Q: The target is a YbjN domain-containing protein from Candidatus Phosphoribacter hodrii, and the binder is an 87-residue minibinder. What are the two starting sequences?

A: Here they are, target first.
Target: MGFFNNAKLEPTPELAPLTKERIKATLEASSWSYHVDSDGDIGSGWDHGVIWFFTYGNQAEILQVRGIWDGKLSPDDLPQALDVVNEWNCDRLFPKVYARINDEGQLRVISEHTLDYEHGLTDEQLNLHVNTGIATSCQLWERLNEAFPEAAAAAAAE
Starting binder: GVELRQISSEEARERIDAMRDNVLRIYGRAVPPEDRERVEAAVEEGFEEAGGLEEDFDDLSPEEQNRVLQRIQVRLVQAALSGFQRR

Folding the sequences together gives this model.
């Protein structure tokens, strides 16, 4: 008994709380370009969309990698968009995808790769989450460009 | 954000090799041992298909160079995921 001290059990050495600083460090280590806006949100611009790295929860413990496709669809496209989105969600492990009409009356397609790190995460887990969220959003955008070539062309001309 | 600078093809190749090794490590460990060979083979195939640099890489702007490296990294992760996605 005297050999072991009575200190609280230490957390696993590789687990640490999620922080925006760790997200930025992971992006930098992988050479992903990013910017930080005036609200402190981390974003990355891509040819066919934008990716945001949001944190949620009372302790900022939830990481969401959110992709926003550049295509701007009409509300009339909703049945086709829902078919594309549903097929994706049936066939793919990542990300969650949905279509939504925004306040400007445009139908937009959004991807979200979201996990709860209440008990922390390793740098490997963070790298996995970030890389997967980026790469699968890009793959989705290629599929959306194929499904809606007029919207893709209009977005590219902007 | 990250400040971009122009790099040589040699430095870019080193980064691409590191990308492949990192993808193999992370995604190879994310699957059961019986699936690992399939994931690793998928990454190696993706690397062979997408990991090359064009002759004019050294002449690209820093932003263009970074876009090339980002596309390669994306392709490698997509290749890894093709090895363990359920159908």
């Amino acid at each position: 008994m005297g050999f072991f001290n009575n200190a609280k059990l230490e957390p696993t050495p590789e687990l640490a709380p999620l922080t925006k600083e760790r997200i930025k460090a992971t992006l930098e280590a992988s050479s992903w370009s990013y910017h930080v806006d005036s609200d402190g949100d981390i974003g990355s611009g891509w040819d066919h969309g934008v990716i945001w790295f949001f944190t949620y929860g009372n302790q900022a413990e939830i990481l969401q990698v959110r992709g926003i496709w550049d295509g701007k669809l009409s509300p009339d496209d909703l049945p086709q968009a829902l078919d594309v989105v549903n097929e994706w969600n049936c066939d793919r492990l990542f990300p969650k995808v949905y279509a939504r009409i925004n306040d400007e009356g445009q139908l937009r397609v959004i991807s979200e790769h979201t996990l709860d790190y209440e008990h922390g995460l390793t740098d490997e887990q963070l790298n996995l989450h970030v890389n997967t969220g980026i790469a699968t959003s890009c793959q989705l955008w290629e599929r959306l460009n194929e499904a809606f070539p007029e919207a893709a062309a209009a977005a590219a001309a902007e | 954000g990250v400040e971009l600078r122009q790099i040589s093809s040699e430095e870019a190749r080193e980064r691409i090799d590191a990308m492949r090794d990192n993808v193999l490590r992370i995604y190879g460990r994310a699957v059961p041992p019986e699936d690992r060979e399939r994931v690793e083979a998928a990454v190696e195939e993706g690397f062979e298909e997408a990991g090359g640099l064009e002759e004019d890489f050294d002449d690209l702007s820093p932003e263009e160079q970074n876009r090339v490296l980002q596309r390669i990294q994306v392709r490698l992760v997509q290749a890894a995921l093709s090895g363990f996605q359920r159908r």

Q: Where does the binder sit, and how is each change judged?

A: Binder helices 1 and 3 and its C-terminal loop cover a target surface built from the S30-Y34 loop, W46, the R92-F94 loop and the helix carrying N127, N131, A135 and C138. Both the structures and the verdicts on each change are inferred by a structure prediction model; nothing is measured. Each mutant is compared with the parent sequence, meaning the best design so far.

Q: Take V2L/P62A first. Residue 2 is in the N-terminal loop, where V2 packs against the target's E28 and Y34; P62 is in helix 3 and has no steady target contact. What happens?

A: This mutant is predicted to bind more tightly, and both changes are carried forward. L2 still packs on the target's E28 but trades Y34 for S31, while A62 touches the target no more than P62 did. Leucine's larger greasy side chain may help at residue 2, but the two changes come together, so neither can be credited alone.

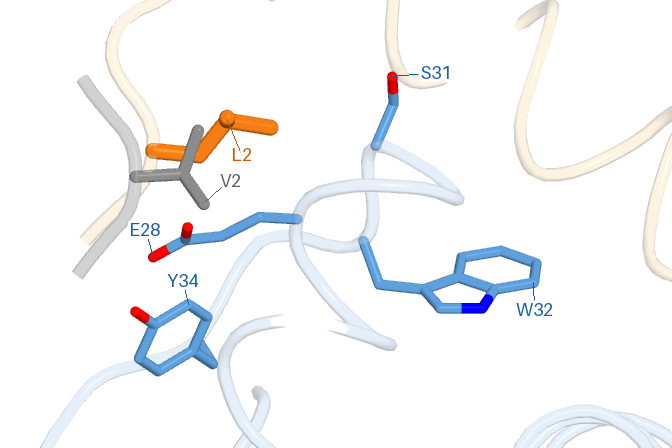
The V2L change beside target residues E28, S31, W32 and Y34, with the old side chain in gray, the new one in orange and the target in blue. The close-ups each come from a single predicted structure, whose polar contacts are dashed; only those that persist from model to model count as bonds in the text.

Q: Next is Q70F/V77T, both in helix 3. Q70 lies on the target's W32 and W46, and V77 packs on N131 and A135. How does this pair do?

A: It is predicted to bind much more weakly, so the parent sequence stays. The model no longer places the binder with confidence, which leaves no new contacts to read. One plausible reason is that threonine brings a polar group to a spot where V77 made greasy contact, but the bulkier F70 could equally be at fault.

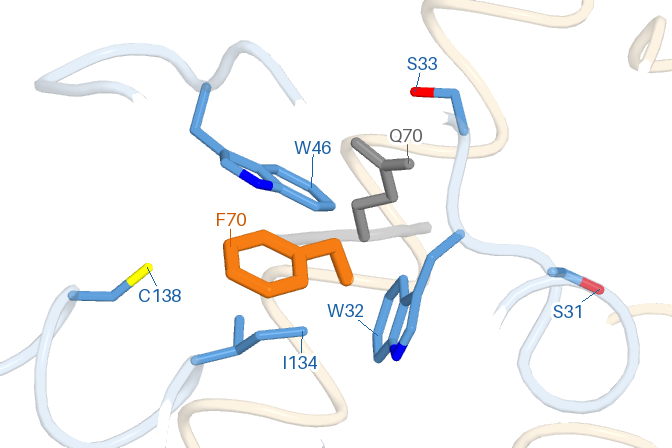
The Q70F change near target residues W32, S33, W46 and C138.

Q: What about V77L/R86D? V77 is the helix 3 residue just described, and R86, in the C-terminal loop, has no steady partner on the target.

A: The prediction is tighter binding, and L77 and D86 both join the parent sequence. L77 keeps N131 and A135 and also reaches the target's W32. D86 forms a salt bridge with the target's R92, a natural match of opposite charges where the old arginine had the same charge as R92. Nearby, the binder's Q73 swaps a hydrogen bond to N131 for one to the backbone of S30, and F84 now packs on F94. The pair shares the credit.

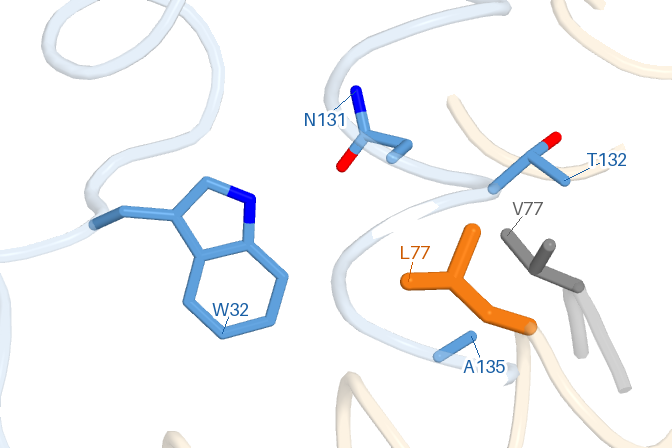
The V77L change beside target residues W32, N131 and A135.

Q: Now L77V, which puts valine back at residue 77 while D86 stays. Does it matter?

A: Very much: the mutant is predicted to bind far more weakly and is dropped. V77 still packs on the target's N131 and A135 but loses W32. Contacts also fade in the C-terminal loop, where F84 lets go of F94 and Q85 loses its packing on R92 and a backbone pairing with L93. As this is a single change, it shows a clear preference for leucine here, probably because the longer side chain fills space that valine leaves open.

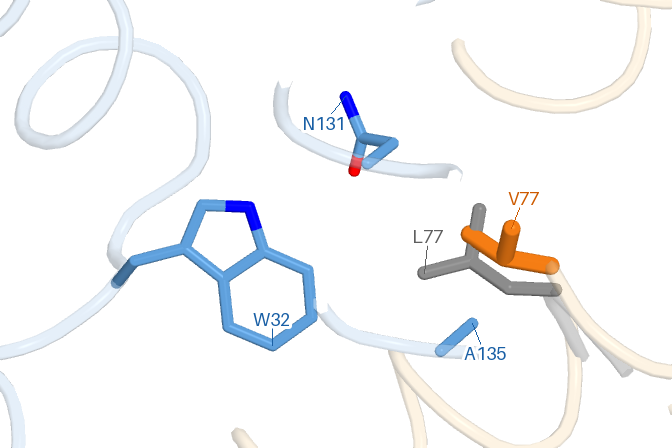
The L77V change beside target residues W32, N131 and A135.

Q: R71Y/Q73W puts two aromatic residues into helix 3. R71 holds a salt bridge with the target's D47; Q73 packs on W32 and hydrogen-bonds to the backbone of S30. What is the result?

A: Predicted binding is much weaker, and the parent sequence is kept. The modelled pose is too uncertain to show what Y71 or W73 would touch. Tyrosine has no positive charge to answer D47, which may be part of the loss, but the pair doesn't separate that from the effect of W73.

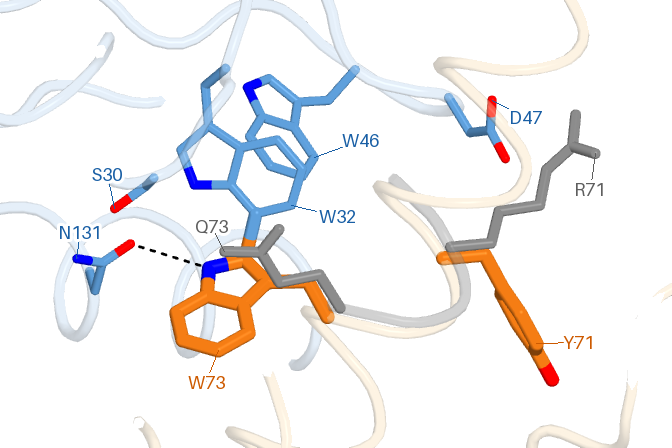
The R71Y and Q73W changes near target residues S30, W32, W46 and D47.

Q: Q70N/V74L is a gentler pair in the same helix. Q70 packs on the target's W32 and W46, and V74 on W46 and C138. Where does it land?

A: About level: the mutant is predicted to bind as tightly as the parent sequence, no better, so it isn't adopted. N70 keeps both tryptophans, and L74 keeps W46 and C138 while adding W32. Away from the changes, the binder's Q85 loses a hydrogen bond to the target's Q139. Both swaps preserve the character of the side chain, polar for polar and greasy for greasy, which may be why so little shifts.

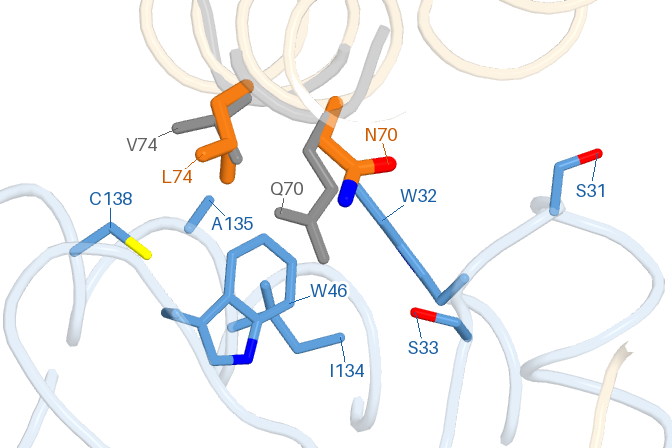
The Q70N and V74L changes beside target residues W32, W46, A135 and C138.

Q: Moving to helix 1, consider N22E/I26L. N22 only grazes the target's S30 and N127, while I26 packs on N127, L128 and N131.

A: This one is predicted to bind more tightly, and both changes are kept. The contacts don't explain why. E22 has only a light touch on N127, and L26 holds N127 and L128 but gives up N131. Elsewhere, the binder's Q78 gains packing on A135, while R67 loses a salt bridge with D47 and F84 loses F94. The gain belongs to the pair.

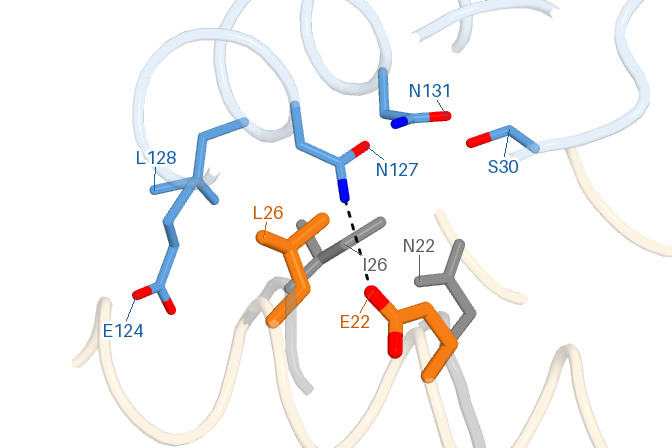
The N22E and I26L changes beside target residues E124, N127, L128 and N131.

Q: What if V74 is trimmed, as in V74A? In the parent sequence it packs on the target's W32, W46 and C138.

A: Predicted binding falls steeply, and the change is rejected. The model can't settle on a pose for this mutant. Alanine is still nonpolar but much smaller, so the likely problem is lost bulk against the two tryptophans. This single change marks residue 74 as one the interface leans on.

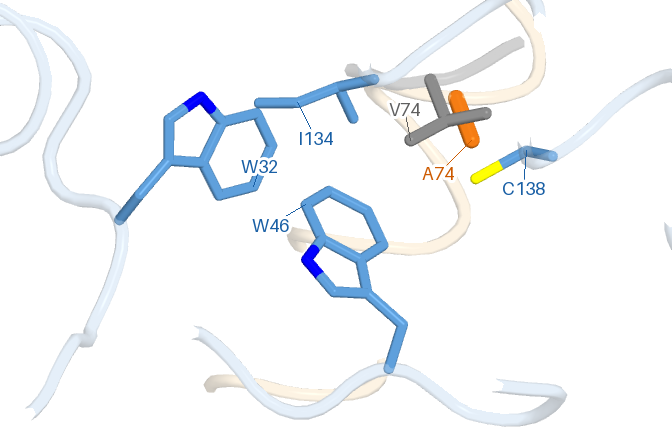
The V74A change near target residues W32, W46 and C138.

Q: L26V/Q70F changes one residue in each contact helix. L26 packs on the target's N127 and L128; Q70 packs on W32 and W46 and hydrogen-bonds to the backbone of S33.

A: The mutant is predicted to bind far more weakly, and the parent sequence stands. Once again no trustworthy pose emerges. F70 can't make the hydrogen bond that Q70's side chain offers S33, a reasonable suspect. Still, Q70F has now appeared only in pairs, so its own effect remains unproven, as does that of L26V.

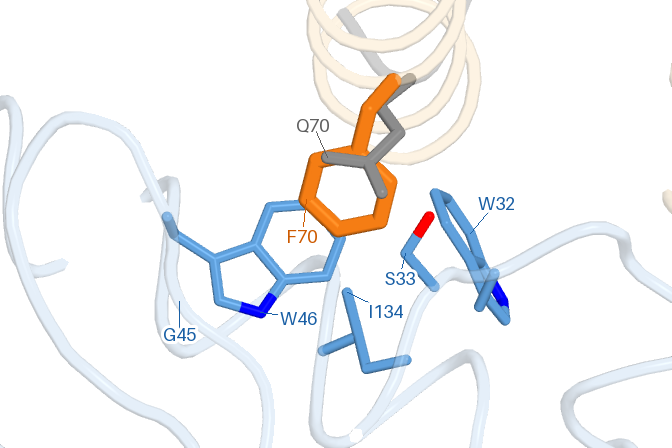
The Q70F change, laid onto the earlier design's pose, near target residues W32, S33 and W46.

Q: D17A lies in helix 1, and D17 has no steady contact with the target. Can such a change matter?

A: Yes, tighter binding is predicted, and A17 enters the parent sequence. A17 doesn't touch the target either. The binder's F84 regains its packing on F94, but R29 loses a salt bridge with E124, so the contacts give no clear reason for the gain.

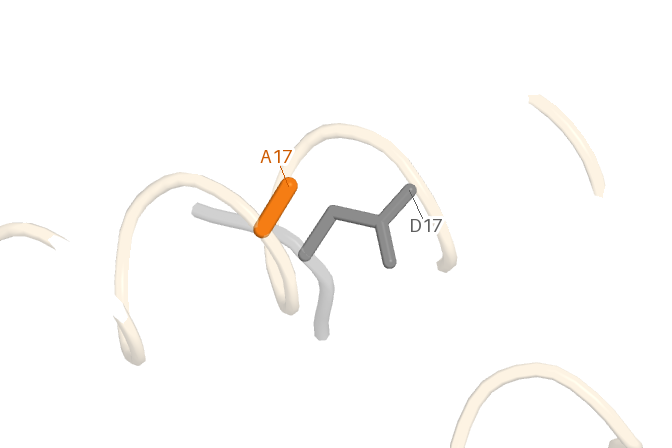
The D17A change in helix 1, with no target residue close enough to be drawn.

Q: Next, R5E/Q73F. R5 is in the N-terminal loop without a steady target contact; Q73 packs on W32 and hydrogen-bonds to the backbone of S30.

A: It is predicted to bind more weakly and isn't kept. F73 packs on more of the target, adding W46 and N131 to W32, but the hydrogen bond to S30 is gone. The binder's N66 also loses its hydrogen bond to S33. Phenylalanine's side chain can't hydrogen-bond as glutamine's does, which may outweigh the extra packing, though R5E could contribute.

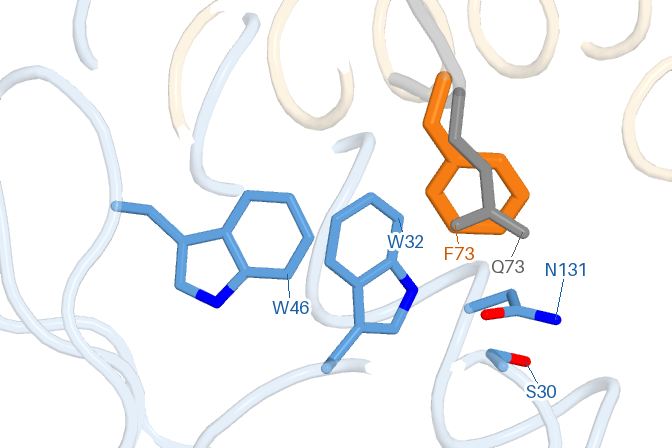
The Q73F change beside target residues S30, W32, W46 and N131.

Q: And Q73F/L77V, with both residues on helix 3's contact face? L77 packs on the target's W32, N131 and A135.

A: The predicted loss of binding is large, and the parent sequence remains. F73 again gains W46 and N131 but gives up the S30 hydrogen bond, while V77 is left with A135 alone. The shorter valine probably accounts for much of the damage, in line with the steep fall when L77V was made by itself.

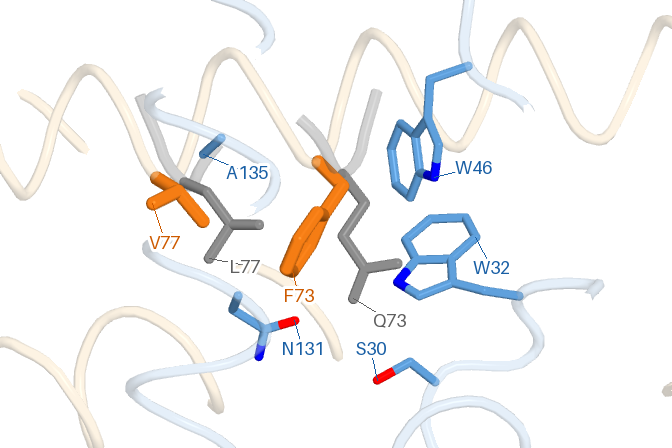
The Q73F and L77V changes beside target residues S30, W32, N131 and A135.

Q: Q6L/Q73F pairs the same phenylalanine with a change at Q6, a loop residue with no steady target contact. What then?

A: Weaker binding is predicted, and neither change is adopted. L6 finds no target contact. This time F73 packs only on W32, so the hydrogen bond to S30 is lost with nothing gained at that residue. The binder's R25 also loses its salt bridge with E124.

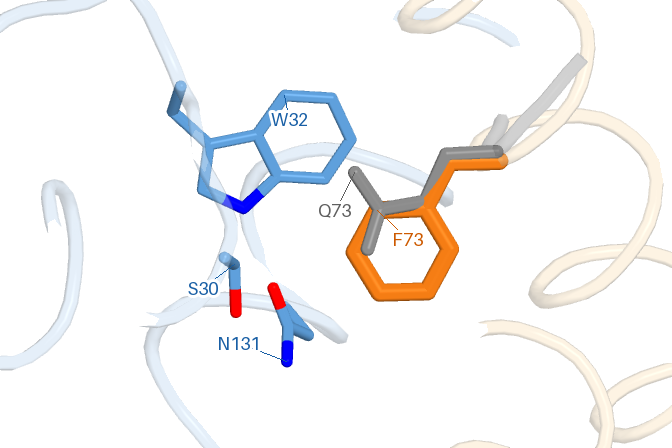
The Q73F change beside target residues S30, W32 and N131.

Q: How about V23T/Q73F, where V23 is a helix 1 residue away from steady target contact?

A: That mutant, too, is predicted to bind more weakly, and the parent sequence carries on. F73 covers W32, W46 and N131, yet Q70 and N66 both lose hydrogen bonds to S33. The binder's R15 picks up bonds to the backbone of S30 and S31, which evidently don't make up the difference in the model.

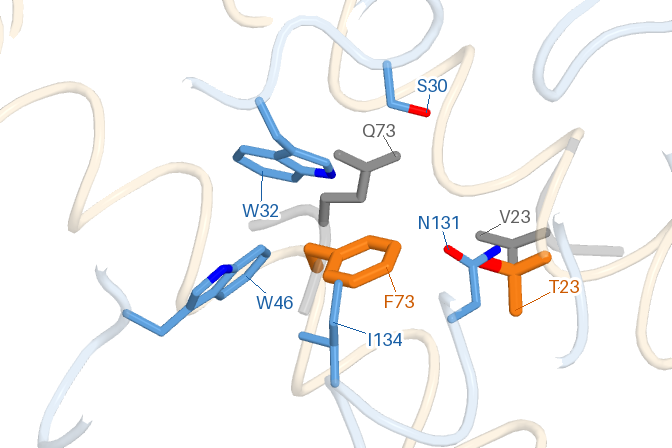
The Q73F and V23T changes near target residues S30, W32, W46 and N131.

Q: E45A/Q73F brings in helix 2, where E45 has no steady target contact. Does that alter the picture?

A: Not for the better: predicted binding is weaker, and the pair is set aside. A45 stays clear of the target. F73 makes the same trade, more packing for no S30 hydrogen bond, and the bonds from Q70 and N66 to S33 vanish again.

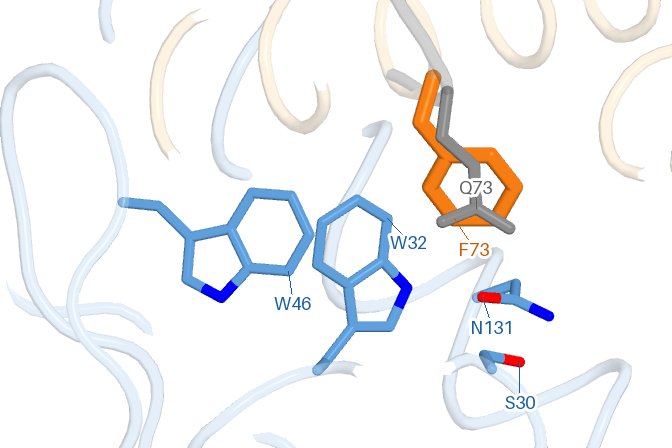
The Q73F change beside target residues S30, W32, W46 and N131.

Q: Now the C-terminal loop, with F84Y/Q85R. F84 packs on the target's F94; Q85 packs on R92 and F94, hydrogen-bonds to Q139 and pairs backbone to backbone with L93.

A: Predicted binding drops sharply, so F84 and Q85 stay. Y84 has no steady target contact, and R85 keeps only a hydrogen bond to the backbone of D91. The salt bridge between the binder's D86 and R92 breaks as well. Placing a positive arginine near the target's R92 may be unfavorable, but the pair doesn't show which change does the harm.

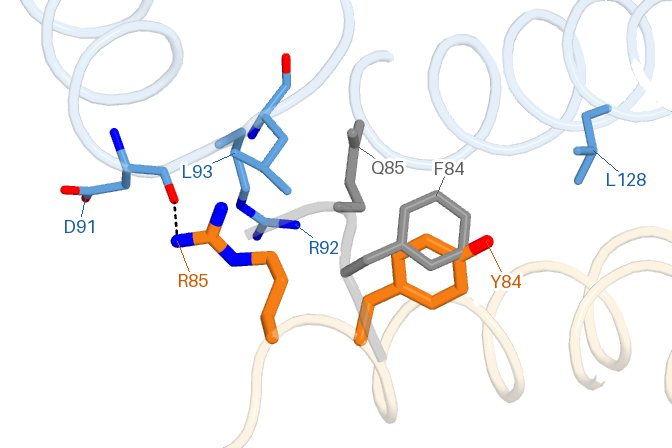
The F84Y and Q85R changes, with the old binder laid onto the new pose, near target residues D91, R92 and L93.

Q: What does Q73F do on its own?

A: By itself it is predicted to bind more weakly, and glutamine is retained. F73 gains W46 and N131, but the S30 hydrogen bond goes, as do those from Q70 and N66 to S33. The single change is enough to give a loss like those seen when it was joined to R5E, Q6L, V23T or E45A. Lost polar contact is the likeliest reading.

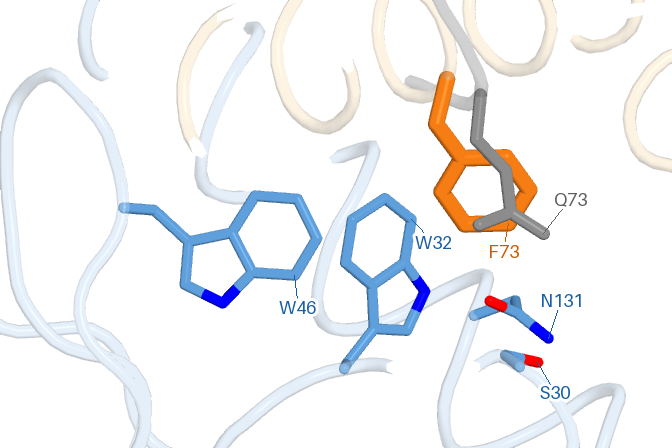
The Q73F change beside target residues S30, W32, W46 and N131.

Q: Which design comes out best overall?

A: The parent sequence after D17A, carrying V2L, D17A, N22E, I26L, P62A, V77L and R86D. It is predicted to bind far more tightly than the starting binder.
Final binder: GLELRQISSEEARERIAAMRDEVLRLYGRAVPPEDRERVEAAVEEGFEEAGGLEEDFDDLSAEEQNRVLQRIQVRLLQAALSGFQDR

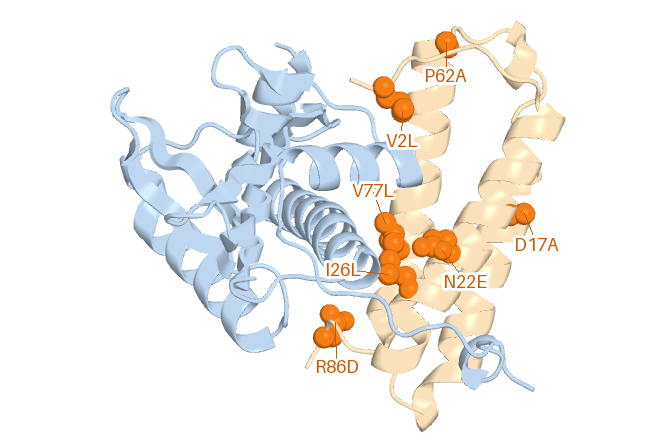
The whole final complex, with the target in pale blue, the binder in pale orange and the side chains that differ from the start as orange spheres.

Q: So what does this target want from a binder?

A: The predictions favor a greasy helix 3 face with polar residues set into it. Residue 77 wants leucine, reaching W32, N131 and A135; valine there is costly. Residue 74 needs more bulk than alanine against W32 and W46: valine serves well, and leucine is tolerated alongside Q70N. Residue 73 favors glutamine, which packs on W32 and bonds to S30, over phenylalanine, even though phenylalanine often touches more of the target.

Other lessons are less certain because the changes came in pairs. Glutamine suits residue 70, and phenylalanine there appears only in failing pairs. R71 is worth keeping opposite D47. In the C-terminal loop, the predictions support F84, Q85 and an acidic residue 86 facing R92. Leucine at residues 2 and 26 belongs to improved pairs. D17A shows that a residue off the interface can matter too, for reasons the contacts don't reveal. Above all, avoid shrinking the greasy contacts at 74 and 77, or giving up residue 73's hydrogen bond for more aromatic surface.